Side-chain requirements of a nanobody designed against acylphosphatase

The target is an acylphosphatase from Actinomycetes, or possibly one domain of it. The site centres on a helix bearing both charged and small or aliphatic side chains, together with a neighbouring strand.

Target sequence: MTDESDVRGREVRGRDDGDRDDGGRDQGACTEKSQLVIWVTGQVQGVGFRWWVREQASALGLGGSASNLEDGSVEIVLEGTRSDCAEVLAKVQRGGAPGRVESAVHRWGPRTGATTFTVS

Starting nanobody (VHH) sequence: EVQLVESGGGLVQAGGSLRLSCAASGSISSILAGGWYRQAPGKQRVVVASIYSSGSTDYSNSVKGRFTISRDNAKNTVYLQMNSLKPEDTAVYYCWLYIDDEGFYWGQGTQVTVSS

A model of the two together, with the target as the first chain:
Amino acid sequence: MTDESDVRGREVRGRDDGDRDDGGRDQGACTEKSQLVIWVTGQVQGVGFRWWVREQASALGLGGSASNLEDGSVEIVLEGTRSDCAEVLAKVQRGGAPGRVESAVHRWGPRTGATTFTVS
Amino acid sequence: EVQLVESGGGLVQAGGSLRLSCAASGSISSILAGGWYRQAPGKQRVVVASIYSSGSTDYSNSVKGRFTISRDNAKNTVYLQMNSLKPEDTAVYYCWLYIDDEGFYWGQGTQVTVSS
């Protein structure tokens, strides 16, 4: 995987550094679901952004959370198939959410079992 | 190393059609999402269309009913069929793909010019 997720509001640039290319991500090592964590900066608190994310996540049946952080960013946790999580990530990056997204950095990991989506 | 190969742009009269292609080169994992945005001279980039591995699609209101995004997983390619083109569709069209285990990749852009 690539580690560069260079996203600016409504503009999309950059590339990600992939993991191994072993026929996709660790199909034998990951559970049938994965966790995606996204840290979003910009004008994303107090503008309805977390509720918009919950709406996208709920439409796909994803568990997880959207939380305001003290530094003004939002942390999004998504648990579900890699396809469904990537759909929400792409929507966050391409625009259309309330507020203004300046960057979105993401990381995959093993799921923790979240089945509902909470906002805090 | 993954690279995106874009094709299909050009000059067309209003009312005409073009089909853009965006192909990922090399041996890659699944494409989880893809799409286009466009940038007209002096304007900000705006989303045109997106397609996801679920098969769901999104379109901006300005292109709904005229543009169709599709994918061919065997060829690692996403297509944008653009019908009923208007002069206001004139822009550079940039494809992007999100590839599992690789992340986001962006094309270098394809000029589309619609003359009246």

Residues are numbered sequentially along each chain, not by an antibody convention. Initially, the binder's CDR loops meet the target helix from Arg82 to Arg94, and CDR3 also reaches target His106 and Trp108 on the strand. All structures and effects on binding are computed, not measured. Every substitution is made in the binder, and each mutant is compared with its parent sequence, the best design up to that point.

1. The first mutant combines Ser29Gly, Tyr52Glu and Tyr98Arg. Ser29 in CDR1 has no stable contact. Tyr52 in CDR2 lies against target Glu87 and Lys91 and hydrogen-bonds to Arg94, while Tyr98 in CDR3 rests on target Ala86, Leu89 and His106 and hydrogen-bonds to His106 and Trp108. In this model, the substitutions appear to leave the binder far worse at binding the target. No reliable pose emerges, perhaps because charged groups replace rings that covered the helix.

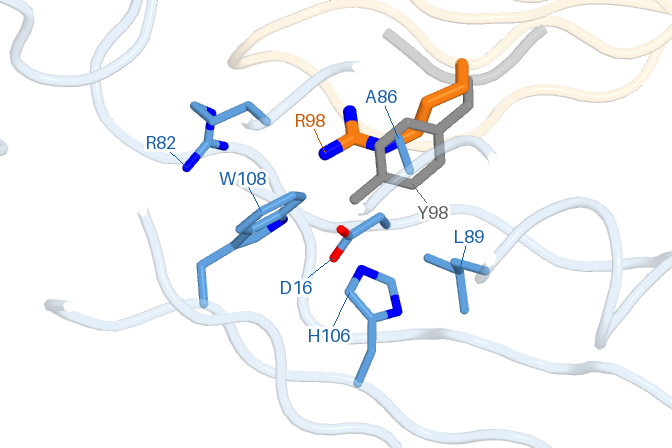
Tyr98Arg is laid onto the parent pose near target Ala86, Leu89, His106 and Trp108, with the old side chain gray, the new one orange and target residues blue. Throughout, dashed lines are the polar contacts of just the one model drawn; only those that persist from model to model count as bonds in the text.

2. Asp101Asn, Glu102Phe and Tyr105Arg all fall in CDR3, where Asp101 forms a salt bridge with target Arg82 and the other two residues make no lasting contact. Together they appear to improve predicted binding, and this mutant becomes the parent sequence. The pose shifts, Asn101 only grazes Arg82, and Phe102 and Arg105 find no steady partner. These contacts do not explain the gain.

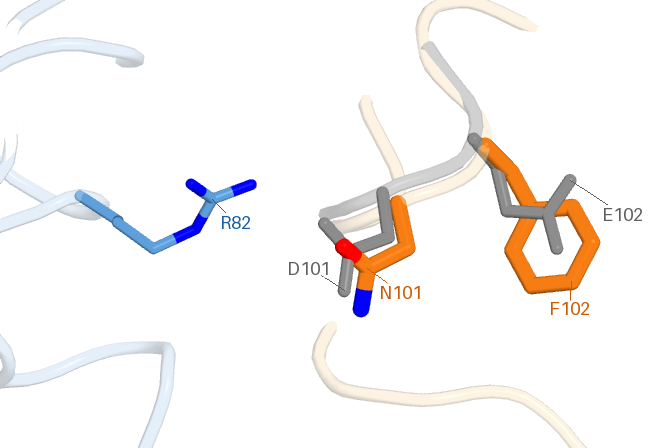
Asp101Asn and Glu102Phe are shown with target Arg82, the old binder laid onto the new pose.

3. Tyr52Ser, Ser56Arg and Asp100Glu alter the ring on target Glu87 and Lys91, a CDR2 serine that brushes Glu87, and a CDR3 aspartate salt-bridged to target Arg82. The predicted result is a much poorer binder than the parent sequence. It cannot be placed with confidence; the lost ring or the longer acidic side chain could be responsible.

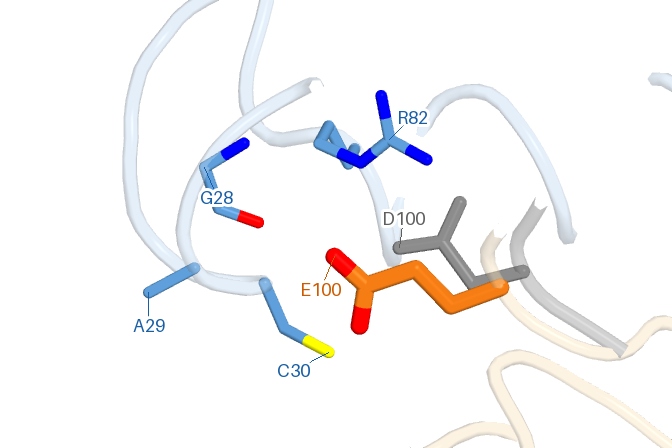
Asp100Glu is shown with target Ala29, Cys30 and Arg82.

4. Tyr52Asp replaces the same ring, and Asn101Gln lengthens a residue in slight contact with target Arg82. With both in place, the modelled binder plausibly binds the target far worse. Its pose is uncertain, but a short carboxylate would offer little packing surface and might be repelled by target Glu87.

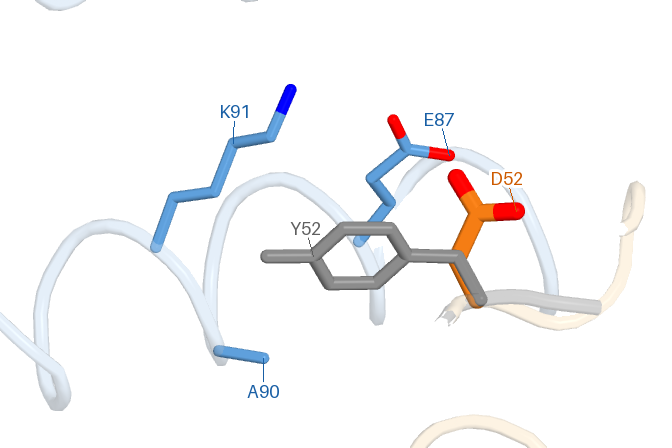
Tyr52Asp is laid onto the parent pose beside target Glu87, Ala90 and Lys91.

5. Ser53Val and Ser54Leu in CDR2 accompany Tyr98Phe. Ser53 hydrogen-bonds to target Ser83, Ser54 skims target Glu87, and Tyr98 bridges the target's helix and strand. It seems from the prediction that this mutant binds much less strongly than the parent sequence. No dependable complex results. Phenylalanine lacks the hydroxyl that presumably bonds to the strand, although the bulkier CDR2 residues may also contribute.

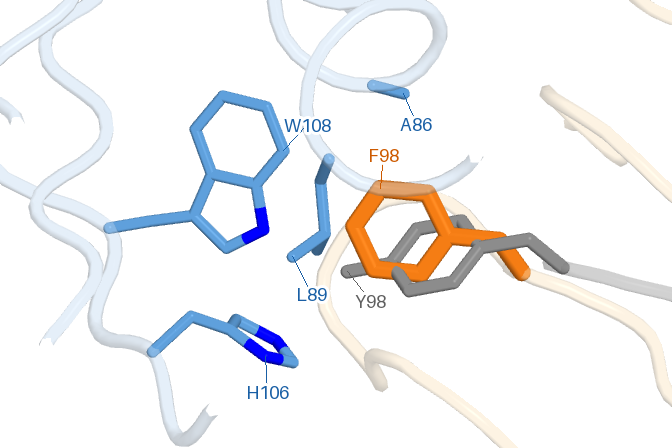
Tyr98Phe is shown among target Ala86, Leu89, His106 and Trp108.

6. Asp100Gly removes the side chain paired with target Arg82, and Phe104Tyr adds a hydroxyl to a CDR3 ring lying on target Leu89 and Gln93. In this model, the pair appears to make the nanobody far worse at binding. Its placement is unresolved, with the missing salt bridge and a more flexible loop as possible causes.

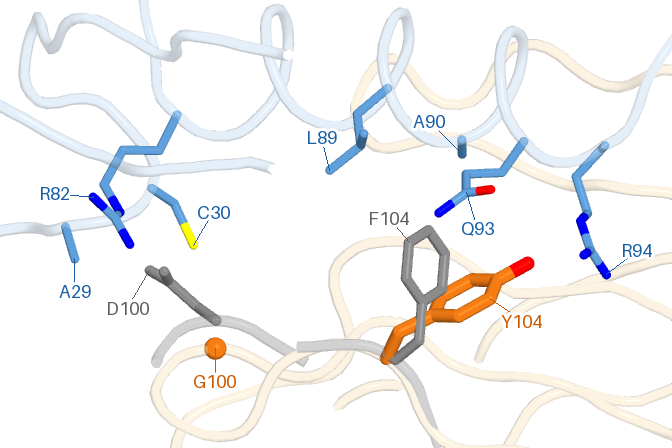
Phe104Tyr and Asp100Gly are laid onto the parent pose near target Arg82, Leu89 and Gln93.

7. Tyr52Thr shortens the residue covering target Glu87 and Lys91, while Tyr59Leu changes a CDR2 residue with no persistent contact. The substitutions appear to impair predicted binding severely. No convincing pose is found. Position 52 is the likelier cause because it meets the target directly, though Tyr59 could support the binder's own structure.

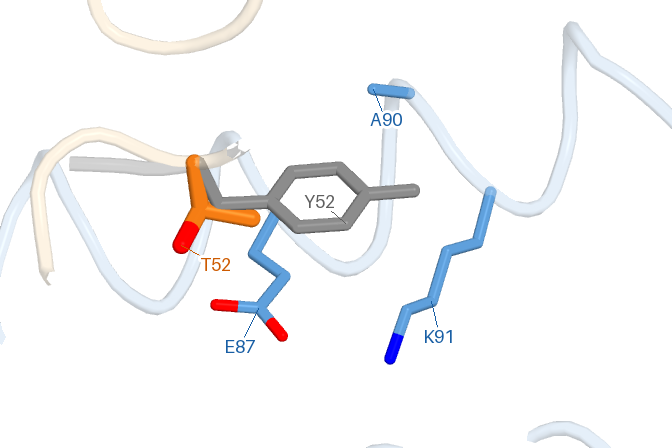
Tyr52Thr is superimposed on the parent pose with target Glu87, Ala90 and Lys91.

8. Leu32Ser changes a CDR1 residue resting on target Arg82 and Ala86, and Tyr52Phe removes the hydroxyl from the ring on target Glu87 and Lys91. By prediction, this is likely a far poorer binder than the parent sequence. The pose is undetermined. Since the ring survives, lost leucine packing is a reasonable explanation, but a role for the hydroxyl cannot be excluded.

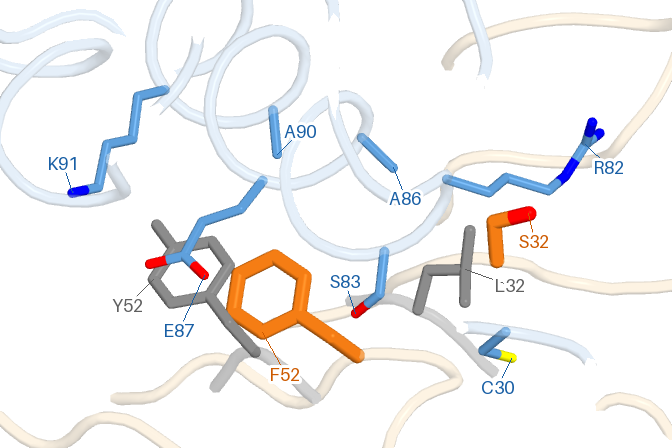
Tyr52Phe and Leu32Ser are shown with target Arg82, Ala86, Glu87 and Lys91.

9. Leu32Asp, Tyr52Thr and Asp100Glu change residues that between them touch target Arg82, Ala86, Glu87 and Lys91. With these in place, the binder is expected to bind far worse. No trustworthy contacts can be assigned. Burying a carboxylate against target Ala86 would probably be costly, and both other substitutions have already appeared in unfavourable mutants.

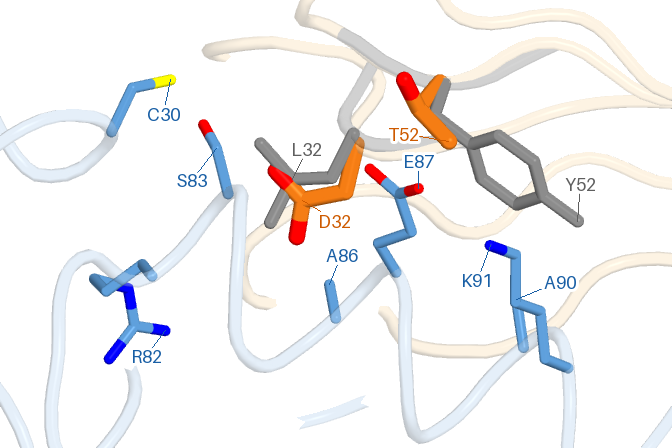
Leu32Asp and Tyr52Thr are laid onto the parent pose along target Arg82, Ala86, Glu87 and Lys91.

10. Leu32Thr, Tyr98Lys and Asn101Thr replace the leucine on target Arg82 and Ala86, the tyrosine bonded to target His106 and Trp108, and the asparagine grazing Arg82. It seems that this mutant's computed binding is much weaker than that of the parent sequence. It has no well-defined pose. Lysine probably cannot reproduce tyrosine's flat surface and precisely held hydroxyl, and threonine offers less nonpolar surface than leucine.

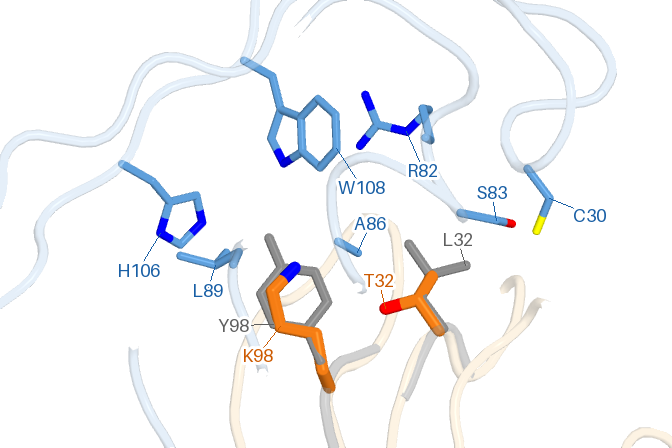
Tyr98Lys and Leu32Thr are overlaid on the parent pose near target Arg82, Ala86, His106 and Trp108.

11. Ser53Tyr and Phe104Trp enlarge the serine hydrogen-bonded to target Ser83 and the ring on target Leu89 and Gln93. In this model, they appear to leave the binder better at binding the target, and both enter the parent sequence. In a shifted pose, Tyr53 lies against target Cys30 and Ser83, while Trp104 covers target Ala90 as well as Leu89 and Gln93. Binder Leu32 gains contact with Ser83, and binder Asn101 hydrogen-bonds to target Arg82. Broader aromatic packing at both ends of the helix may explain the gain, although neither substitution is tested alone.

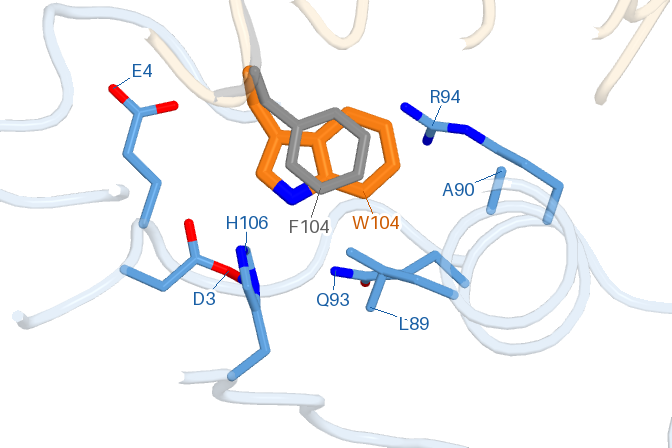
Phe104Trp is shown with target Leu89, Ala90 and Gln93, the old binder laid onto the new pose.

12. Leu32Arg replaces the leucine now nestled against target Cys30, Ser83 and Ala86, and Gly103Ser changes a CDR3 residue without a regular contact. The pair appears to impair modelled binding greatly. No reliable arrangement is obtained. Arginine may be too long for this patch and repelled by target Arg82, while losing glycine could also strain CDR3.

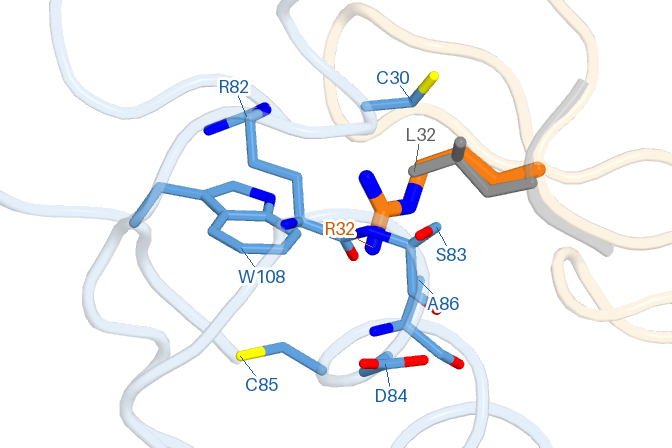
Leu32Arg is laid onto the parent pose among target Cys30, Arg82, Ser83 and Ala86.

13. Ser29Asp, Tyr53Asn and Ser54Gln come next. Ser29 lightly touches target Arg25 and Asp26, Tyr53 covers target Cys30 and Ser83, and Ser54 brushes target Glu87. The prediction is a much poorer binder than the parent sequence. As the pose moves, Asp29 has no stable partner, Asn53 keeps only Ser83, and binder Asn101 loses its hydrogen bond to target Arg82. Gln54 gains a hydrogen bond to target Asp84, which apparently does not offset these losses.

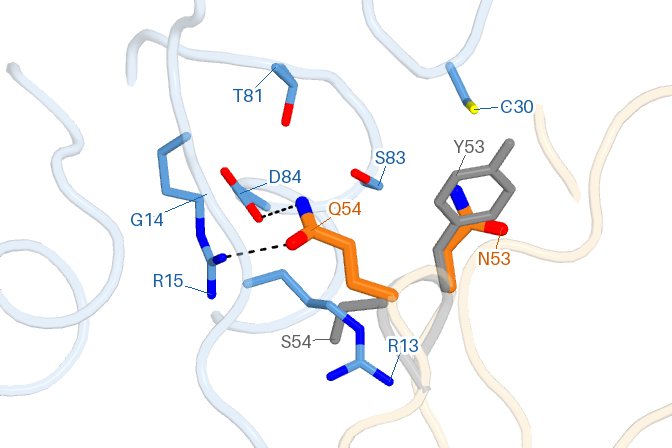
Tyr53Asn and Ser54Gln are shown with target Cys30, Ser83 and Asp84, the old binder laid onto the new pose.

14. Tyr52Ile, Asp58Glu and Asp100Gly alter the ring on target Glu87 and Lys91, a CDR2 aspartate just reaching Lys91, and the salt bridge to target Arg82. With these substitutions, the modelled binder plausibly binds far worse. Its position is uncertain. Branched isoleucine may be a poor substitute for tyrosine, but the lost salt bridge confounds that reading.

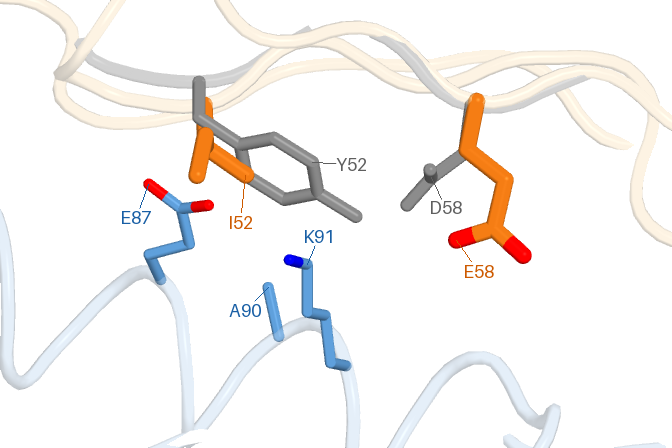
Tyr52Ile and Asp58Glu are laid onto the parent pose beside target Glu87, Ala90 and Lys91.

15. Leu32Pro and Ser56Arg replace the leucine on target Cys30, Ser83 and Ala86 and a serine now hydrogen-bonded to target Glu87. It seems that this mutant binds, in the model, far less strongly than the parent sequence. No pose is well supported. Proline may distort CDR1, and arginine may be too bulky despite a charge complementary to Glu87.

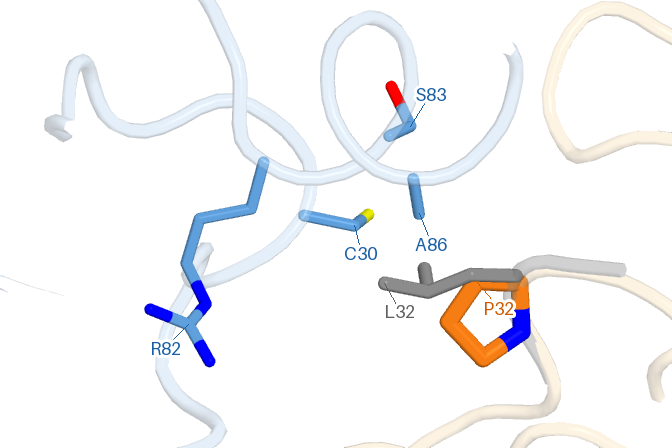
Leu32Pro is superimposed on the parent pose with target Cys30, Arg82, Ser83 and Ala86.

16. Leu32Pro changes that leucine again, now with Trp104Phe, which reverts the residue on target Leu89, Ala90 and Gln93. In this model, the pair appears to leave the binder far worse at binding. The pose shifts: Pro32 retains target Cys30 and Ala86 but not Ser83, while Phe104 keeps tryptophan's partners and adds target Val12. At target Arg82, binder Asp100 loses its packing and Asn101 its hydrogen bond, suggesting that part of the cost arises away from the substituted positions.

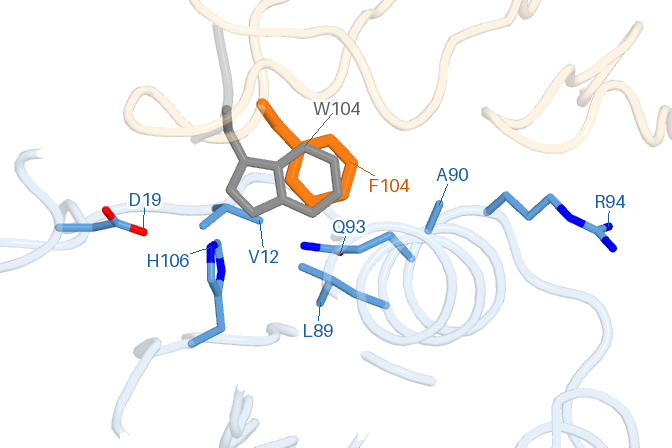
Trp104Phe is shown with target Val12, Leu89, Ala90 and Gln93.

The best design overall is mutant 11, which carries Ser53Tyr, Asp101Asn, Glu102Phe, Phe104Trp and Tyr105Arg. It has a confidently modelled interface and is predicted to bind better than the starting nanobody.

Final sequence: EVQLVESGGGLVQAGGSLRLSCAASGSISSILAGGWYRQAPGKQRVVVASIYYSGSTDYSNSVKGRFTISRDNAKNTVYLQMNSLKPEDTAVYYCWLYIDNFGWRWGQGTQVTVSS

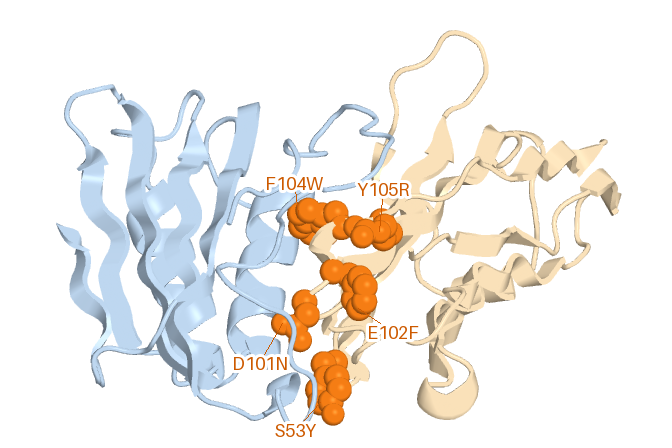
The final complex is shown with the target pale blue, the binder pale orange and the side chains that differ from the start as orange spheres.

The predictions favour a binder that covers the target helix with nonpolar and aromatic side chains and secures its edges with polar bonds. They favour leucine at 32 against target Cys30, Ser83 and Ala86, tyrosine at 52 across target Glu87 and Lys91, and tyrosine at 98 reaching target His106 and Trp108. Large aromatics, Tyr53 and Trp104, are favoured as a pair, while the unvaried binder Trp96 covers target Ala90 and Arg94. The preferred polar residues are short: Asp100 and Asn101 at target Arg82, and Ser56 at target Glu87.

The predictions disfavour mutants with polar, charged or proline residues at 32, arginine at 56, or glycine or glutamate at 100, as well as every replacement tried for Tyr52 or Tyr98, including phenylalanine. Because the substitutions always come in combination, each single-position preference remains an inference.